Mutating a minibinder against a YceI-like protein

The target is a lipid/polyisoprenoid-binding YceI-like domain-containing protein from the Bacteroidota/Chlorobiota group.

Target sequence: MKKLFLFIALFVVTNSFAQKYFTRTGSISFYSKAPMENIEATNKQASCVVEFSTGDVAFTVLIKGFQFEKALMQEHFNENYLESDKYPKAEFRGKIAEKIDVTKEGTYDVNVSGTMNIHGVSNQVQTKGKITVKQGSAILQAEFNIGLKDYKIDIPSVVKDKISSTVKIVVNADCKPLKK

Starting binder sequence: MSEREEFLELLYEVFKDEPLDGDEEAIKNDFIDFGLTYLIVDGLVEGFSEEIEDFIEDAFEEYKELRKEEAQ

Here is the predicted structure of the unmutated complex.
């Protein structure tokens, strides 16, 4: 009886902490190397939510939020390549394989896997990432490649020699505890 | 408290410091995007749908009314 009550009290205390972290200003950049000009864009308004007790993680981003140096390239990206009026968002839903103790500061190498939806097309993906735990923040970072054909993103034949079919994605999300 | 009420309280706490007298359409899009991301992680939805976006849009309208009452 006494040992059971002590165990229950400890269990309740450890289960009273929510481990959700979030940002609404996550940074997602992509890079495509082209013979005449490198193509780069950044979106700094990606939403991220992560639950460290389960490892569940999601990202969403509005395609029209990607900013290009050249306005004509941004217009083509939205109208011709991503068709952002028809497919306004990209999303990732996945899981971090490793258990992260948010009370212990440090940088942790992690494996992240899940479903990526871009251009209305879903693919399974797996990548490595880093999670940096600091007081009051968890910084999620990843760098990986995607193939445009895997998302049915067509490059017009007149520019196929000028635009890479493989795109590098760089993610940086400085997430804060979701307060209750 | 219902799950809907908990969701609305969460969104209120996340967004309450954003001024509504700025670009309301941008705030609405951000609200919908974050709301969806949260629901995906919380396990209540599996992904995007018009029904889920409409649900969150209705929550945004209620959020705006709560912000008006606070400002009075």
């Amino acid at each position: 009886m006494k040992k059971l009550f002590l165990f229950i009290a400890l269990f309740v205390v450890t289960n009273s902490f929510a481990q959700k972290y979030f940002t609404r200003t996550g940074s997602i950049s992509f890079y495509s190397k082209a013979p005449m000009e490198n193509i780069e864009a950044t979106n700094k308004q990606a939403s991220c939510v992560v639950e460290f007790s389960t490892g569940d993680v999601a990202f969403t981003v509005l395609i029209k939020g990607f900013q290009f140096e050249k306005a004509l390239m941004q217009e083509h990206f939205n109208e011709n390549y991503l068709e952002s009026d028809k497919y306004p968002k990209a999303e990732f839903r996945g899981k971090i394989a490793e258990k992260i103790d948010v009370t212990k500061e440090g940088t942790y190498d992690v494996n992240v896997s899940g479903t990526m939806n871009i251009h209305g097309v879903s693919n399974q993906v797996q990548t490595k990432g880093k999670i940096t735990v600091k007081q009051g923040s968890a910084i999620l970072q990843a760098e990986f490649n995607i193939g445009l054909k895997d998302y049915k993103i067509d490059i017009p034949s007149v520019v196929k020699d000028k635009i890479s079919s493989t795109v590098k994605i760089v993610v940086n999300a400085d997430c804060k505890p979701l307060k209750k | 408290m219902s799950e809907r009420e908990e969701f609305l309280e969460l969104l209120y706490e996340v967004f309450k410091d954003e001024p509504l007298d700025g670009d309301e359409e941008a705030i609405k899009n951000d609200f919908i995007d974050f709301g969806l991301t949260y629901l995906i992680v919380d396990g209540l939805v599996e992904g995007f749908s018009e029904e889920i976006e409409d649900f969150i849009e209705d929550a945004f309208e209620e959020y705006k009314e709560l912000r008006k009452e606070e400002a009075q």

All structures and changes in binding described here were predicted by computation, and none was measured.

1. I32S left predicted affinity about the same. In the binder's second helix, isoleucine had only grazed target K89, whereas serine hydrogen-bonded to it. Binder T37 also gained a hydrogen bond to target S47, but binder D33 lost one to target T60, so gains and losses may have cancelled. The starting sequence remained the working design.

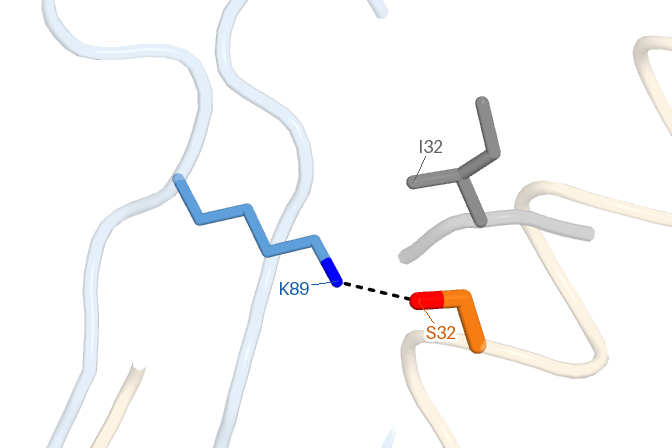
I32S beside target K89, with the old side chain in gray, the new one in orange and target residues in blue. Each close-up shows one of several predicted models, with close polar atoms joined by dashes; the description keeps to bonds found in a majority of the models.

2. With E18Q, computed binding was essentially unchanged. This binder loop glutamate had formed a salt bridge with target R24, which the neutral glutamine hardly reached. The charge pair appeared dispensable, and the mutation was not kept.

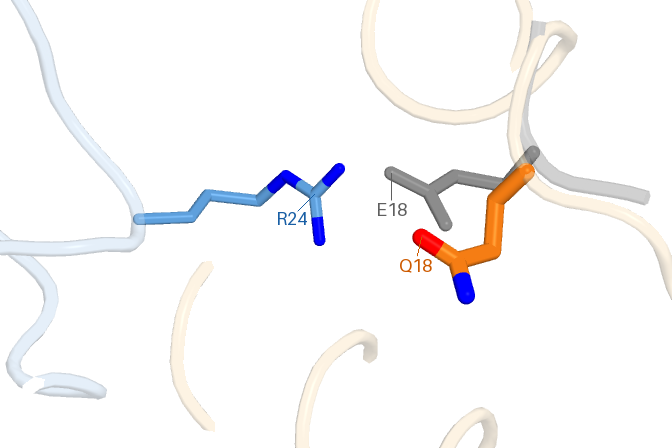
E18Q beside target R24.

3. G47A had a negative predicted effect and was dropped. The binder's loop glycine had brushed target E91, and alanine brushed target R93 instead. Such faint contacts did not explain the loss. Glycine can adopt backbone angles that other residues resist, so the loop may have needed that freedom.

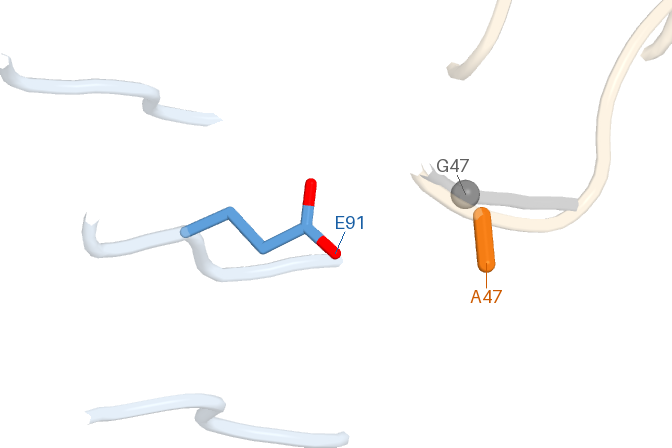
G47A beside target E91.

4. Predicted affinity was lower for V14Q. Valine in the binder's first helix had rested against target F22; glutamine kept that contact and reached target L178, while binder D33 lost its hydrogen bonds to target T60. A polar amide probably suited these hydrophobic neighbors less well, despite its longer reach. Valine stayed.

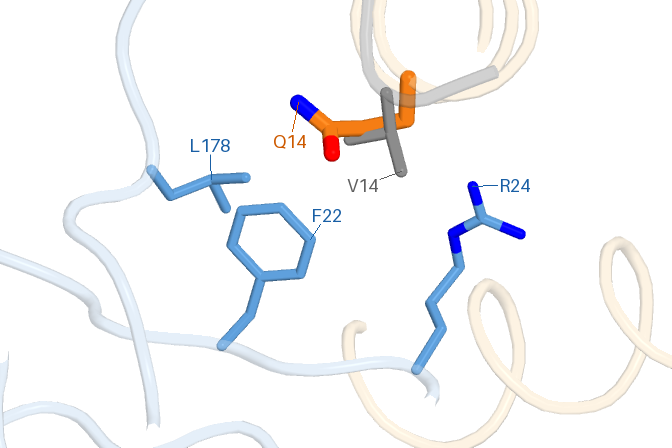
V14Q with target F22, R24 and L178.

5. Computed binding went down with D30P, which was discarded. Aspartate in the binder's second helix had lain against target R24 and formed a salt bridge, whereas proline made only glancing contact. Proline also lacks the backbone NH that helices use for hydrogen bonding, so either the missing charge or helix strain could have been responsible.

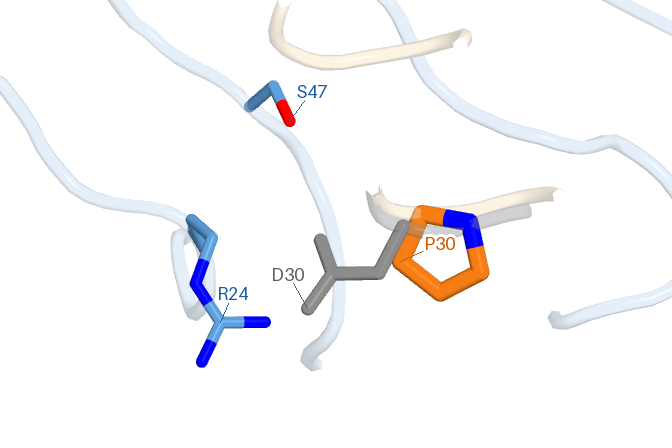
D30P with target R24 and S47.

6. The predicted effect of E46K was neutral. The binder's loop glutamate had only skimmed target E91 and R93, and lysine skimmed R93 alone. Reversing the charge probably mattered little because neither side chain was firmly engaged. The working design stood.

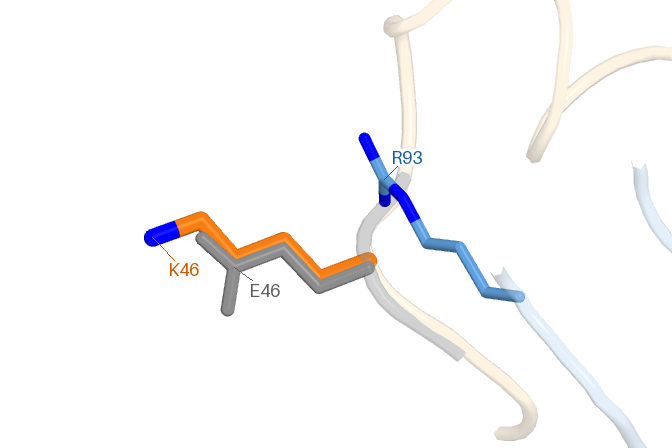
E46K near target R93, with the old binder laid onto the new pose.

7. E70D made no real difference to predicted affinity and was set aside. Neither acid, near the end of the binder's third helix, made lasting contact with the target, so shortening the side chain had little to affect.

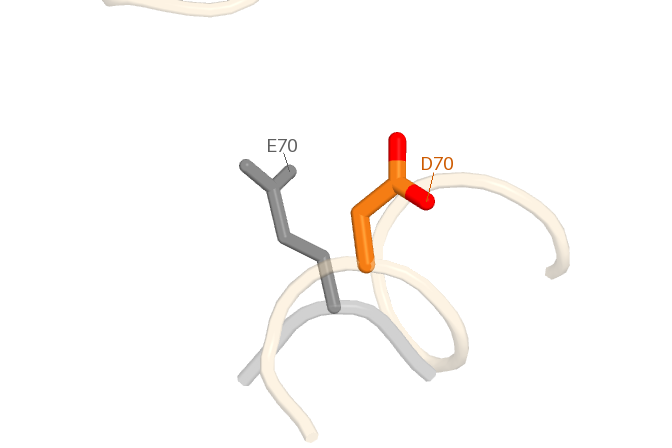
E70D, with no target residue close enough to be drawn.

8. Computed binding went up with V41F. Valine in the binder's second helix had touched target V49, D56, V57 and A58. Phenylalanine gave up A58 but extended to target K20, V50 and E51, and the backbone at binder positions 40 and 41 now hydrogen-bonded to target R93. The broad ring probably covered this strand surface more fully, outweighing the loss of binder D33's hydrogen bonds to target T60. This mutant became the working design.

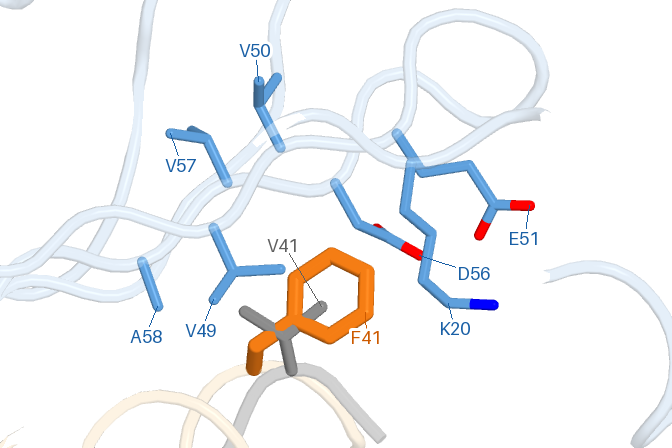
V41F among target K20, V49, V50, E51, D56, V57 and A58.

9. E18Q, made on the new working design, again left computed binding level and was not kept. This time glutamine replaced the salt bridge to target R24 with a hydrogen bond. In both backgrounds, the binder seemed not to need a charge here.

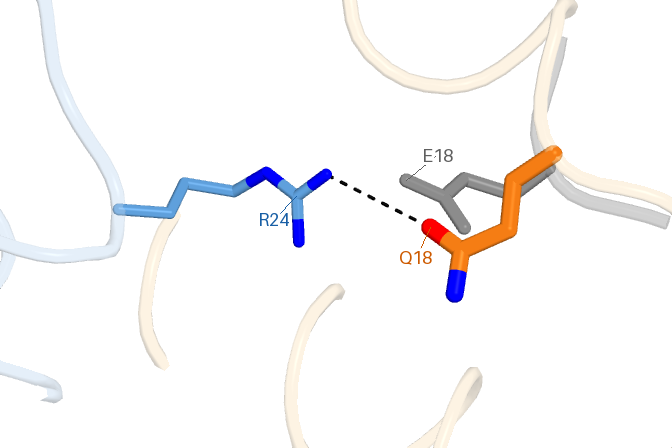
E18Q and target R24.

10. For I40L + F41A, the predicted effect was negative, and both were dropped. Leucine kept the backbone hydrogen bond to target R93 but lost isoleucine's close fit against target A58, E91 and R93. Alanine retained only target V49 from the ring's wide footprint. Removing the ring was a likely cause, given mutant 8, although the leucine may have contributed.

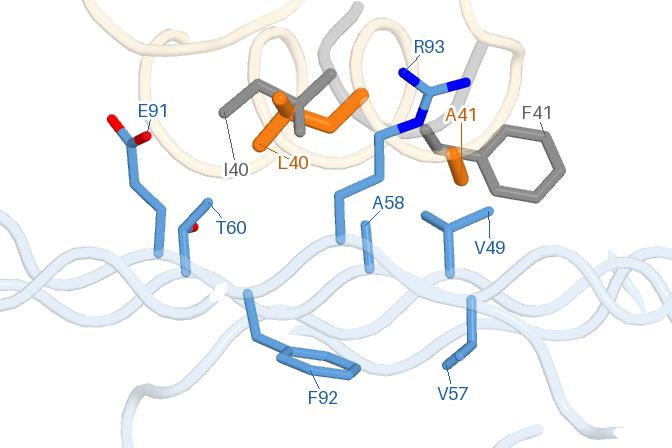
I40L + F41A with target V49, V57, A58, T60, E91, F92 and R93.

11. Predicted affinity held steady with E6R. Neither glutamate nor arginine at this position in the binder's first helix contacted the target consistently, which probably explained the tolerance of a reversed charge. The working design did not change.

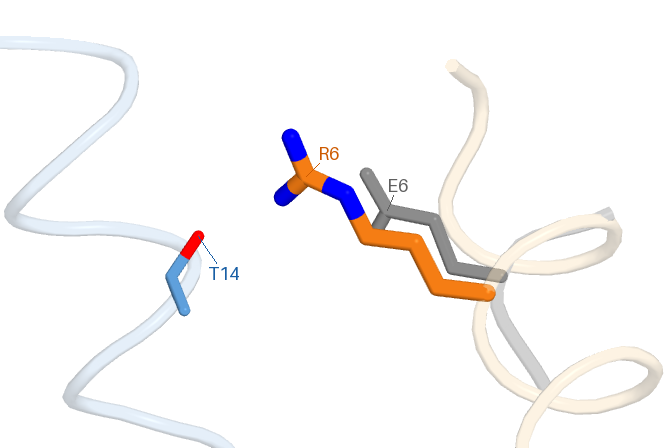
E6R with target T14.

12. Y38F + G47F gave lower predicted affinity and was not carried forward. In the binder's second helix, tyrosine had leaned on target K20 and V49; without the hydroxyl, the ring kept only K20. The loop phenylalanine gained contact with target E91 and N117. Replacing binder G47 had also been unfavorable in mutant 3, suggesting a backbone preference, but the effects of these paired mutations could not be separated.

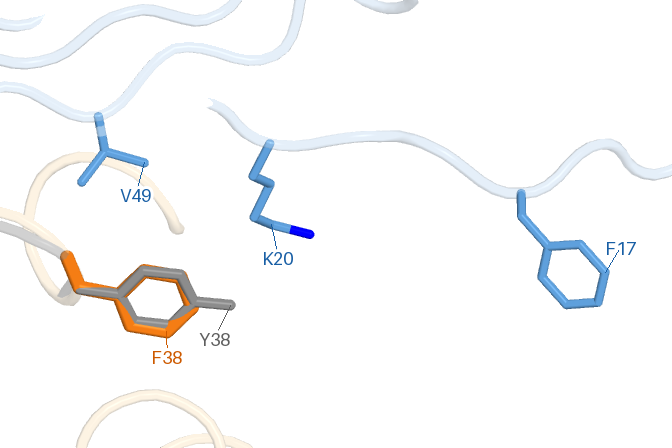
Y38F, from Y38F + G47F, with target F17, K20 and V49.

13. D33N had a positive predicted effect. In the middle of the binder's second helix, aspartate had formed a salt bridge with target K89. Asparagine instead hydrogen-bonded to target T60, restoring links lost in mutant 8, and binder T37 gained a hydrogen bond to target S47. An amide can both donate and accept hydrogen bonds and costs less to bury than a charge, which may have suited this polar patch. The mutation joined V41F in the working design.

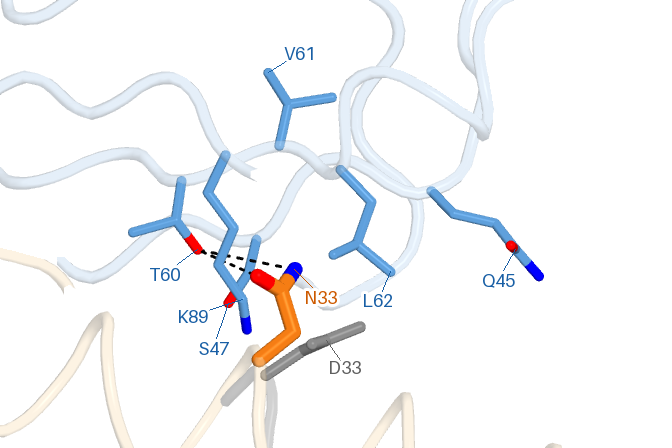
D33N among target Q45, S47, T60, V61, L62 and K89.

14. Predicted affinity was higher with N29D + T37A, both in the binder's second helix. Asparagine 29 had no stable contact in the working design, whereas aspartate settled against target L62. Alanine gave up threonine's hydrogen bonds to target S47 and T60 and its contacts with target C48, A58 and F59, but still touched S47 and T60. Meanwhile, binder N33 gained hydrogen bonds to the backbone of target Q45 and T60. The small, helix-favoring alanine may have let the helix sit closer, though neither mutation was tested alone. Both entered the working design.

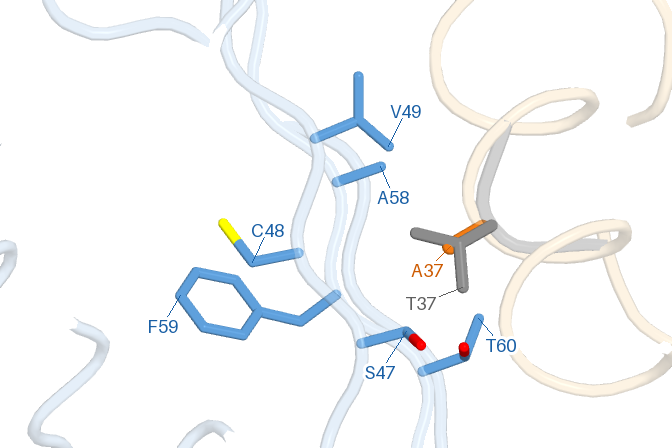
T37A, from N29D + T37A, with target S47, C48, V49, A58, F59 and T60.

15. F15D sent computed binding sharply down and was rejected. Phenylalanine in the binder's first helix had lain against target R24. Aspartate formed a salt bridge with that arginine, while binder E18 lost its own. The new charge pair apparently could not replace an aromatic face, and removing the ring may also have loosened the binder's core.

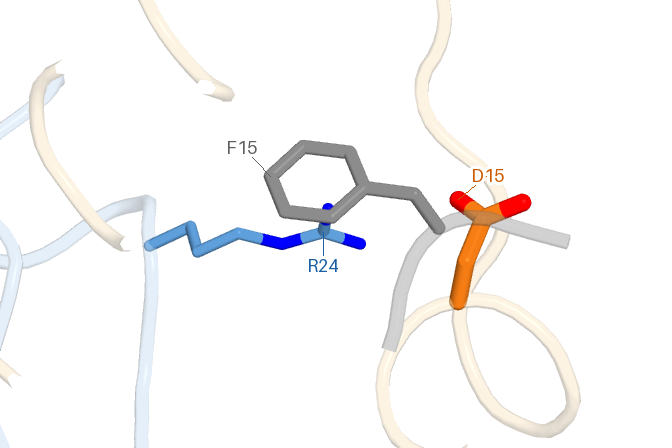
F15D beside target R24.

16. The predicted effect of I32K + L36F, in the binder's second helix, was negative. Lysine, like isoleucine, only grazed target K89, and phenylalanine touched target T60 and K89 as leucine had. Elsewhere, binder Y38 lost contact with target K20. Charge repulsion from K89 or crowding by the ring was possible, but the contacts did not settle the cause. Neither mutation was kept.

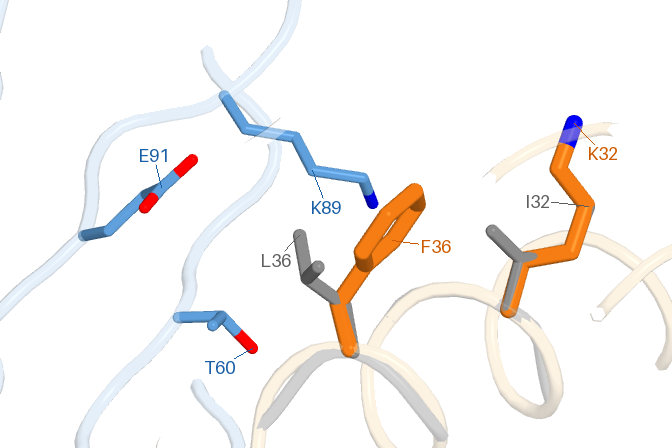
I32K + L36F with target T60, K89 and E91.

The best design overall was mutant 14, carrying N29D + D33N + T37A + V41F. Its predicted affinity was much higher than that of the starting binder, and its interface was modelled with confidence.

Final binder sequence: MSEREEFLELLYEVFKDEPLDGDEEAIKDDFINFGLAYLIFDGLVEGFSEEIEDFIEDAFEEYKELRKEEAQ

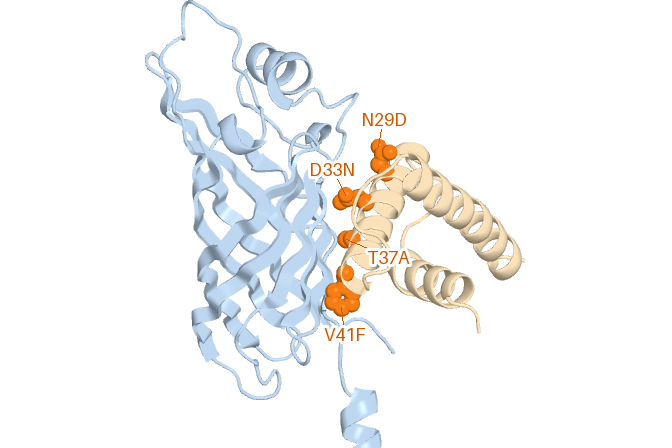
The final complex, with the target in pale blue, the binder in pale orange and side chains that differ from the start as orange spheres.

The predictions favored a binder whose second helix lay across the target's strands. It did best with a large aromatic at position 41, covering the patch around target V49, and a neutral amide at 33, hydrogen-bonding to target T60 and the Q45 backbone. Aspartate at 29 and a small alanine at 37 were favored as a pair. Binder F34, L36, Y38, I40 and F48 supplied further packing, although none was tested alone. Around target F22 and R24, the predictions favored a hydrophobic residue at binder position 14, an aromatic at 15 and aspartate over proline at 30. Charge mattered little at binder positions 6, 18 and 46. The changes to avoid were polar replacements at 14 and especially 15, proline within the second helix, and probably shrinking F41 or replacing the loop glycine at 47.